The binder, a nanobody, covers a largely helical surface of an acyl carrier protein from an unclassified Paenibacillus. Nonpolar side chains fill the middle of this patch, with charged residues around it and a stretch of loop alongside.

Target sequence: MMTLPSSKAMTADLKHLIAEVIEKPELEYVLDMEQAIEEYGIDSMKIIRLIVLIESRFNIAFADEELVLDNFSTLQSIADKVLAKCGVHS

Starting nanobody: EVQLQESGGGLVQAGGSLRLSCAASGSSISNYIPGWYRQAPGKQREVVAVILPTGRAFYVDSVKGRFTISRDNAKNTVYLQMNSLKPEDTAVYYCNVEYDADPSRSEWGKGTLVTVSS

Structure prediction before any mutation:
């Protein structure tokens, strides 16, 4: 069994987690990958909680030098970092 | 239920250092997620640093490598060590805690002014 998600499954999981964190489930299926997530009402504490949830969901850990809140500004930038940590095969 | 008091602000030359302290009372900070925020004149309040109960710290890019957030649970205090200060760091600095078990609850300090002159 593979321990790493596919890119499509990962993106779907990320959208779910973001919608959950912002408490707006209607956004899960319409999130714009390149729009700044703070335009969805995500403040810096919600970004931090999202990072923690991502680490738990994908069983990954970001290094201390990666913990720069500005680097988690869009769904695409978050997805790119998760893919890099997971070593997603494609 | 927790009350926060910042101290350590003041006037400092560019390149200098300051250490801010945030003393908590009324409850132990061990179950909270403390953070430092700042508000420059005419700007919105922004995150500076946050420290998780695990000790992991998050920073805004503009202060990473210059500022260090820390906590001392025995003294019920959160610190912000600010090195290599720039005029752009001039702001009122606020301490905040969020409940780990209830993130909708937060408490704010009254703020301490940091002025960095060129």

Numbering runs sequentially along each chain, without an antibody scheme. All structures here are computed predictions, and every outcome is an assessment of the modelled interface rather than a measurement. Each candidate is compared with the working design, the best so far.

## Leu52Pro, Phe58Ile and Pro103Tyr

In the binder's CDR2, Leu52 grazes target Ile48 and Val52, while Phe58 rests against target Ile48, Ile51, Leu67 and Leu69. Pro103, in CDR3, lies against target Arg49. With all three replaced, the candidate ranks lower. It has no reliable pose, and no single edit can be blamed.

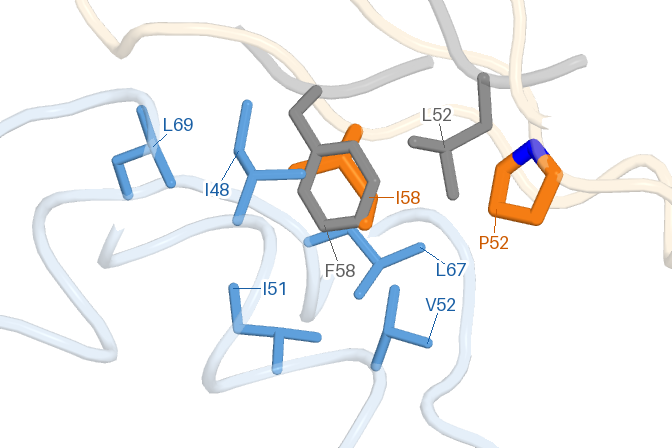
Phe58Ile and Leu52Pro with target Ile48, Ile51, Val52, Leu67 and Leu69, showing old side chains in gray, new ones in orange and target residues in blue. Only one of the repeated predictions is pictured each time, with dashes for its possible hydrogen bonds; the description keeps to bonds found in a majority of the models.

## Pro103Tyr

Now only the proline against target Arg49 is replaced. Predicted binding is reduced. The pose is again uncertain; perhaps this loop benefits from proline's rigidity.

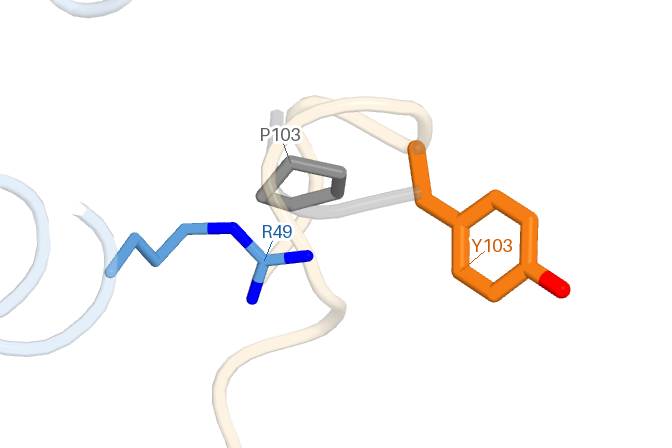
Pro103Tyr, laid onto the earlier pose, with target Arg49.

## Tyr99Asp

Binder Tyr99, in CDR3, only brushes target Arg49. Aspartate here is predicted to stabilize the complex greatly, and this candidate becomes the working design. Asp99 engages Arg49 through a backbone hydrogen bond, and its negative charge probably suits the arginine's surroundings.

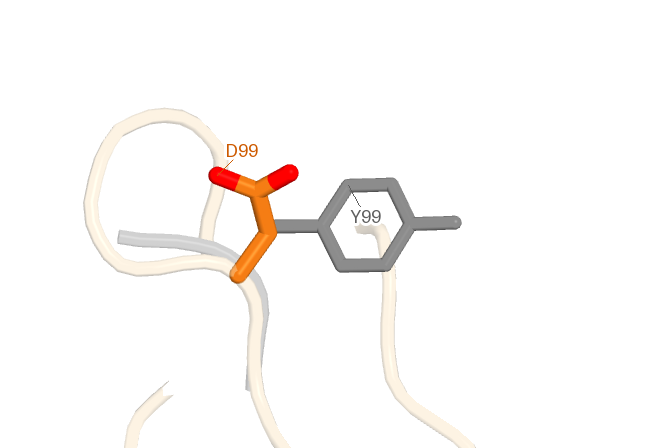
Close-up of Tyr99Asp, with no target residue near enough to draw.

## Ile33Met

In CDR1, binder Ile33 sits against target Met45. The methionine candidate is expected to be a much weaker binder. Met33 meets target Val52 instead, and binder Tyr37, Val47 and Pro53 gain contacts. However, binder Val50 leaves Met45, and Tyr59 loses its backbone hydrogen bonds to target Leu67 and Leu69. In this background, the shifted pose seems to cost more than it gains.

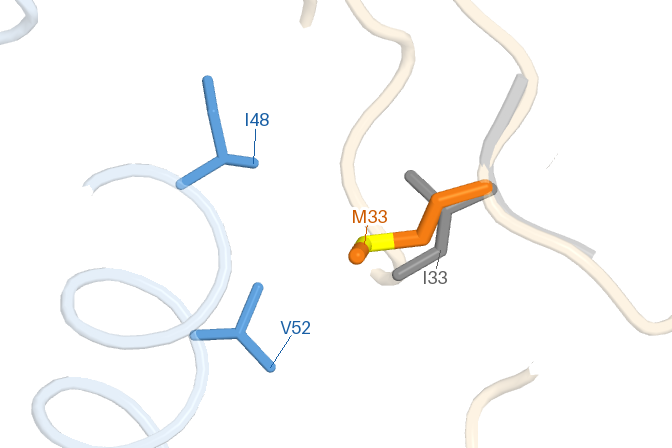
Ile33Met with target Ile48 and Val52, the old binder laid onto the new pose.

## Pro103Glu

This edit puts an acid in place of the binder proline touching target Arg49. Predicted binding is essentially unchanged, so the working design keeps proline. Glu103 preserves the contact and adds a salt bridge to Arg49, which may just offset the lost rigidity.

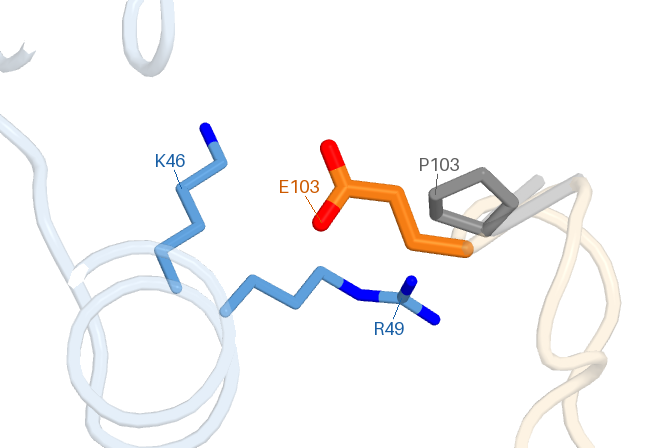
Pro103Glu with target Lys46 and Arg49.

## Glu98Arg

In the working design, CDR3's Glu98 touches target Met45 and forms a salt bridge with target Arg49. Reversing its charge is predicted to diminish binding. Arg98 still touches Met45, and binder Leu52 gains contact with target Ile48, but the salt bridge is gone. Placing a positive charge near Arg49 is the likely cost.

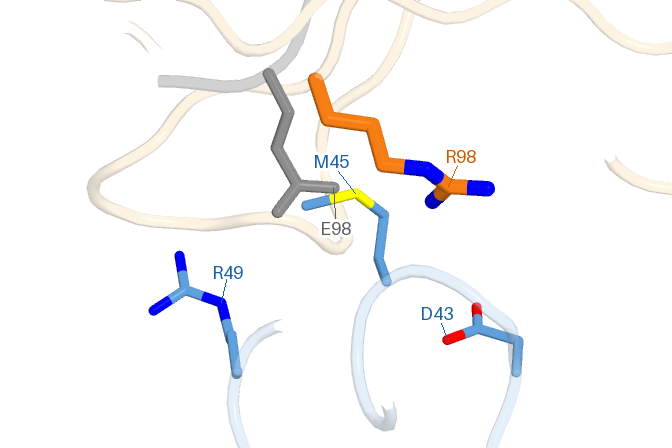
Glu98Arg with target Asp43, Met45 and Arg49.

## Phe58Val

Binder Phe58 covers the nonpolar cluster of target Ile48, Ile51, Leu67 and Leu69. With valine, the candidate ranks lower. Val58 reaches the same residues, but binder Ile33 and Val50 lose target Met45, and binder Asp61 loses its backbone hydrogen bond to target Asp70. Despite new contacts elsewhere, the smaller side chain probably fills the space less well.

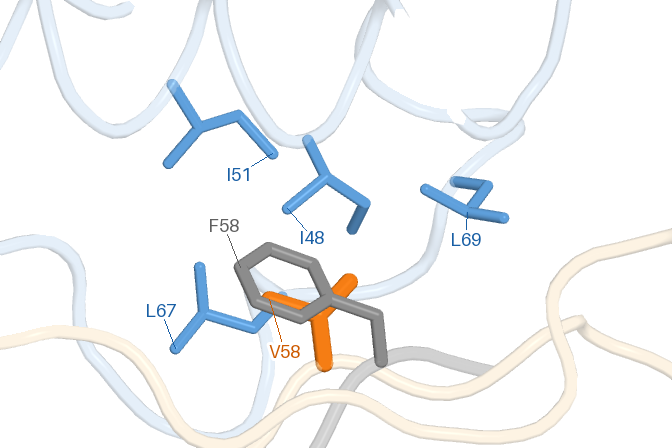
Phe58Val with target Ile48, Ile51, Leu67 and Leu69.

## Tyr59Phe

Binder Tyr59, in CDR2, pairs its backbone with those of target Leu67 and Leu69. Removing its hydroxyl leaves predicted binding about the same, and the edit is not kept. Phe59 retains the pairing, suggesting that the hydroxyl matters little, though binder Asp61 trades its hydrogen bond with target Asp70 for a close approach of like charges.

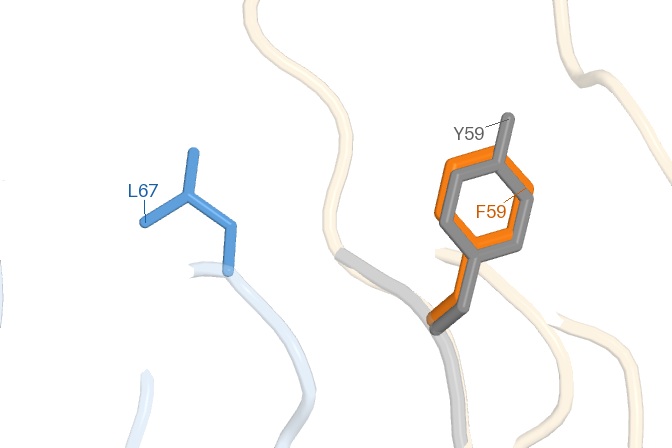
Tyr59Phe with target Leu67.

## Pro103Met

A flexible, nonpolar side chain replaces the binder proline beside target Arg49. This is predicted to destabilize the complex severely. No dependable pose emerges. Like tyrosine, methionine may sacrifice rigidity without the compensating charge of glutamate.

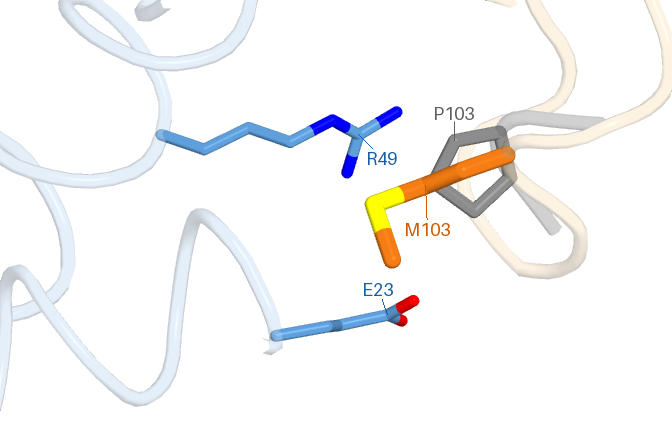
Pro103Met, laid onto the earlier pose, with target Glu23 and Arg49.

## Val50Thr

Binder Val50, in CDR2, nestles against target Met45 and Ile48. Threonine sharply reduces predicted binding. The pose is uncertain, but because the two side chains have similar shapes, a hydroxyl in nonpolar surroundings is a plausible cause.

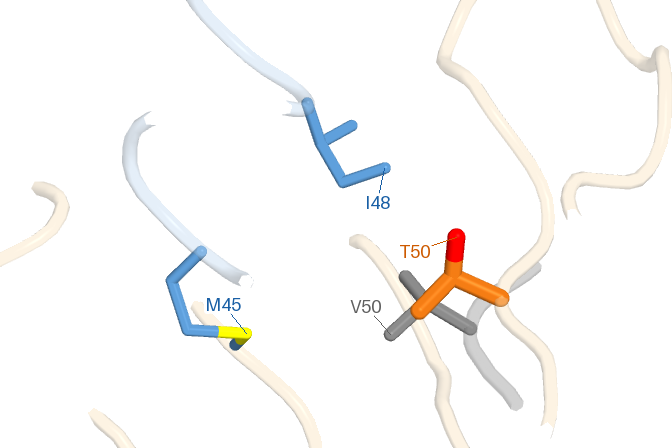
Val50Thr with target Met45 and Ile48.

## Ile33Met, Tyr59Arg and Asp100Glu

Binder Ile33 touches target Met45, Tyr59 pairs with the backbone of target Leu67 and Leu69, and Asp100 holds target Arg49 by a salt bridge and a backbone hydrogen bond. Together, the edits are predicted to boost binding, and all three enter the working design.

Met33 now touches Met45 and Arg49. Arg59 keeps the pairing and adds side-chain hydrogen bonds to the backbone of target Asp64 and Leu67, while binder Lys64 switches from target Asp64 to Glu65. Glu100 keeps only the hydrogen bond. This candidate cannot apportion the credit, but it shows that Met33, unfavorable alone, is tolerated in this combination.

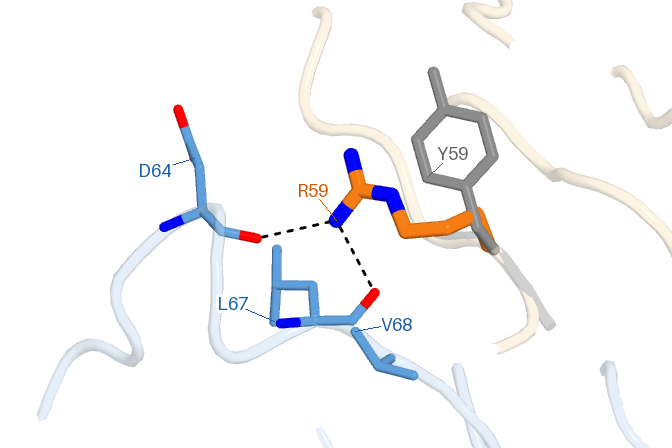
Tyr59Arg with target Asp64, Leu67 and Val68.

## Leu52Ser

Binder Leu52 makes only glancing contact with target Ile48 and Val52. The serine candidate ranks far lower. It cannot be placed confidently on the target. Such light contacts hardly explain the loss; leucine may also support CDR2's shape.

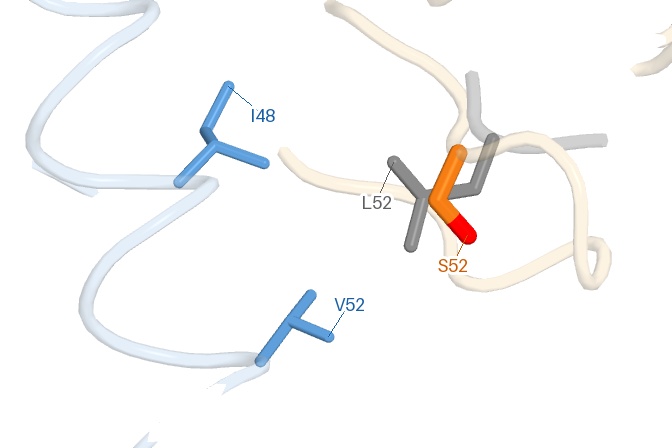
Leu52Ser with target Ile48 and Val52.

## Arg59Pro

Binder Arg59 bonds to the backbone of target Asp64, Leu67 and Leu69. Proline is predicted to diminish binding greatly. Only the Leu69 pairing survives, probably because proline has neither a backbone NH nor a side chain able to donate hydrogen bonds.

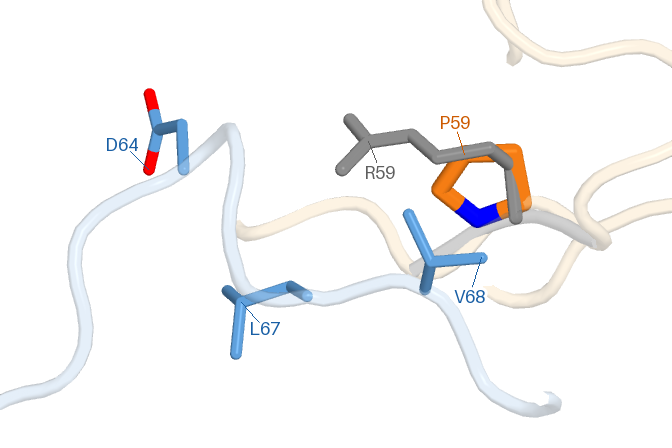
Arg59Pro with target Asp64, Leu67 and Val68.

## Leu52Lys, Arg59Tyr and Pro103Asp

These edits replace the binder leucine near target Ile48 and Val52, the arginine bonded to target Asp64, Leu67 and Leu69, and the proline against target Arg49. A much weaker binder is expected. With no trustworthy pose and several simultaneous edits, the cause remains unresolved.

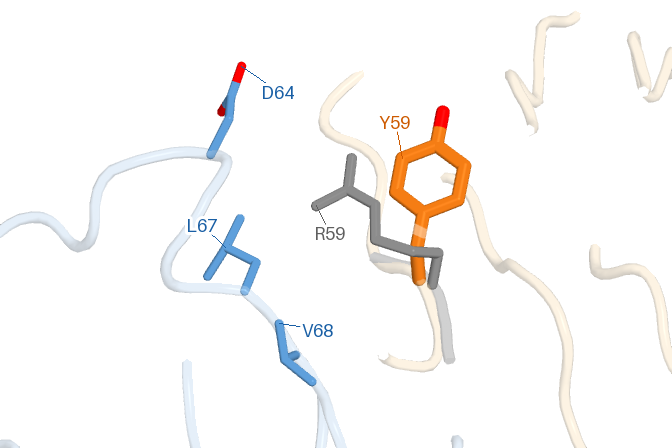
Arg59Tyr with target Asp64, Leu67 and Val68.

## Phe58Val in the current background

Binder Phe58 still covers target Ile48, Ile51, Leu67 and Leu69. Valine again reduces predicted binding. It keeps those neighbors, but as before, binder positions 33 and 50 lose target Met45 and Asp61 loses its hydrogen bond to target Asp70. The repetition suggests that the ring's bulk helps seat the whole binder.

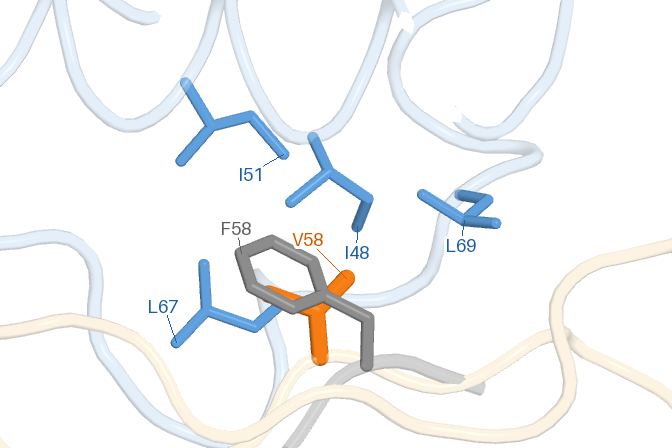
Phe58Val with target Ile48, Ile51, Leu67 and Leu69.

## Phe58His

Histidine puts a smaller, polar ring where binder Phe58 meets the same nonpolar cluster. The complex is predicted to be strongly destabilized. No convincing pose is found, and the site appears to need nonpolar character as well as size.

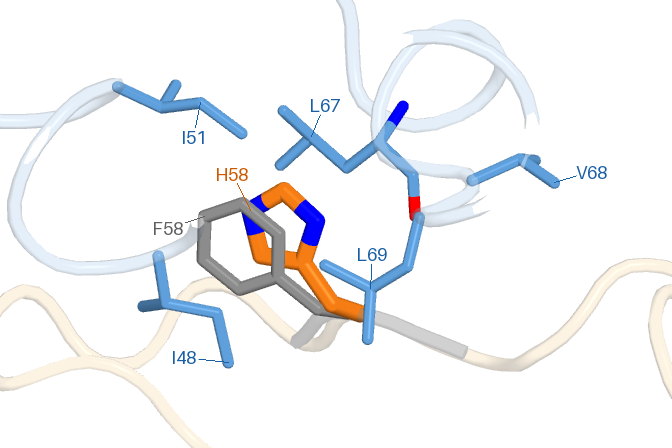
Phe58His, laid onto the earlier pose, with target Ile48, Ile51, Leu67, Val68 and Leu69.

## Arg59Tyr

This edit restores the starting tyrosine in place of the binder arginine bonded to target Asp64, Leu67 and Leu69. The candidate ranks far lower. Tyr59 pairs only with Leu69, and binder Val50, Lys64 and Asp99 lose their contacts with target Met45, Glu65 and Arg49, respectively. Arginine's extra hydrogen bonds therefore seem important, at least alongside Met33 and Glu100.

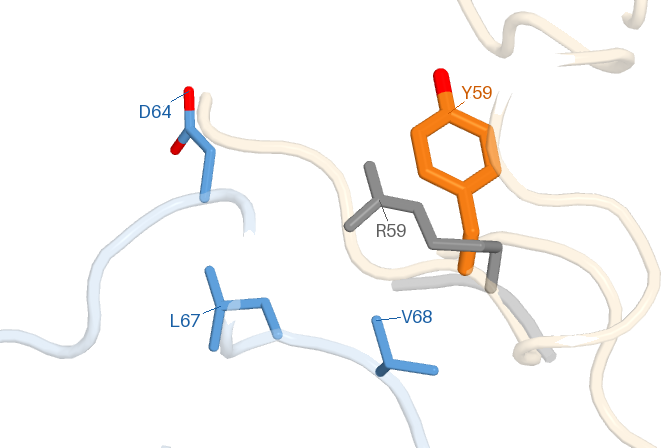
Arg59Tyr with target Asp64, Leu67 and Val68.

## Pro34Ile

Binder Pro34, in CDR1, has no consistent contact with the target. Isoleucine improves predicted binding and is carried forward. Ile34 only skims target Met45, but binder Met33 and Leu52 now rest against target Ile48, so the benefit is probably indirect.

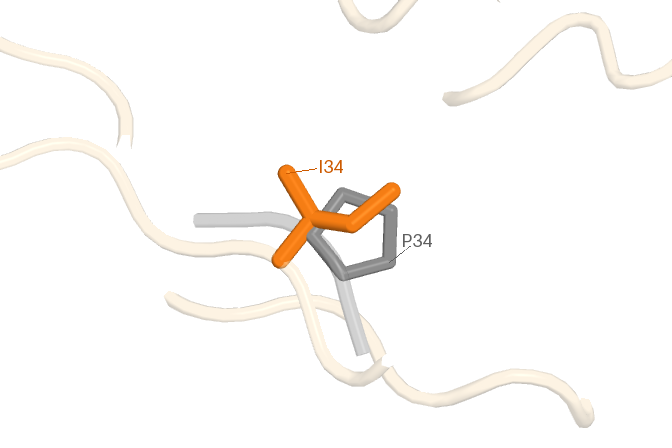
Close-up of Pro34Ile, with no target residue near enough to draw.

## What the target wants

The best design carries Ile33Met, Pro34Ile, Tyr59Arg, Tyr99Asp and Asp100Glu. It ranks far higher than the start, with a confidently predicted interface.

Final nanobody: EVQLQESGGGLVQAGGSLRLSCAASGSSISNYMIGWYRQAPGKQREVVAVILPTGRAFRVDSVKGRFTISRDNAKNTVYLQMNSLKPEDTAVYYCNVEDEADPSRSEWGKGTLVTVSS

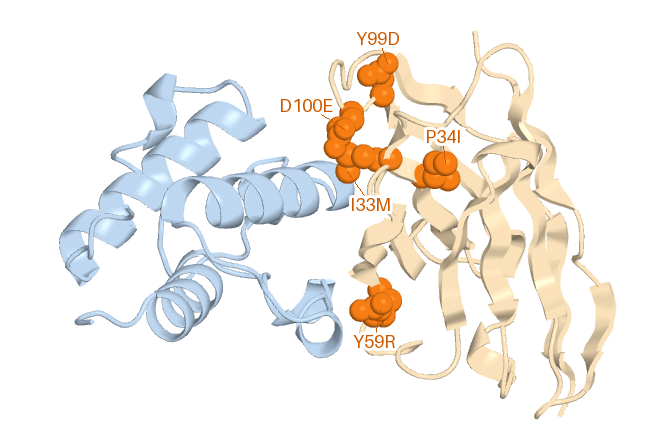
The final complex, with the target pale blue, the binder pale orange and side chains that differ from the start as orange spheres.

The predictions favor nonpolar cover for target Met45, Ile48, Ile51, Leu67 and Leu69: a large ring at binder position 58, valine at 50 and leucine at 52, supported by Ile34. Met33 joins this cover, but is favored only in combination.

Along the target's Asp64 to Leu69 stretch, they favor arginine at binder position 59, which combines backbone pairing with side-chain hydrogen bonds and, in the final model, a salt bridge to Asp64. Around target Arg49, they favor acids at binder positions 98 to 100, with proline or glutamate at 103. The modelled salt bridge from binder Arg56 to target Glu55 is present at both start and finish, but untested.

The predictions argue against polar residues at binder positions 50, 52 and 58, shrinking Phe58, proline at 59, a positive charge at 98, and tyrosine or methionine at 103.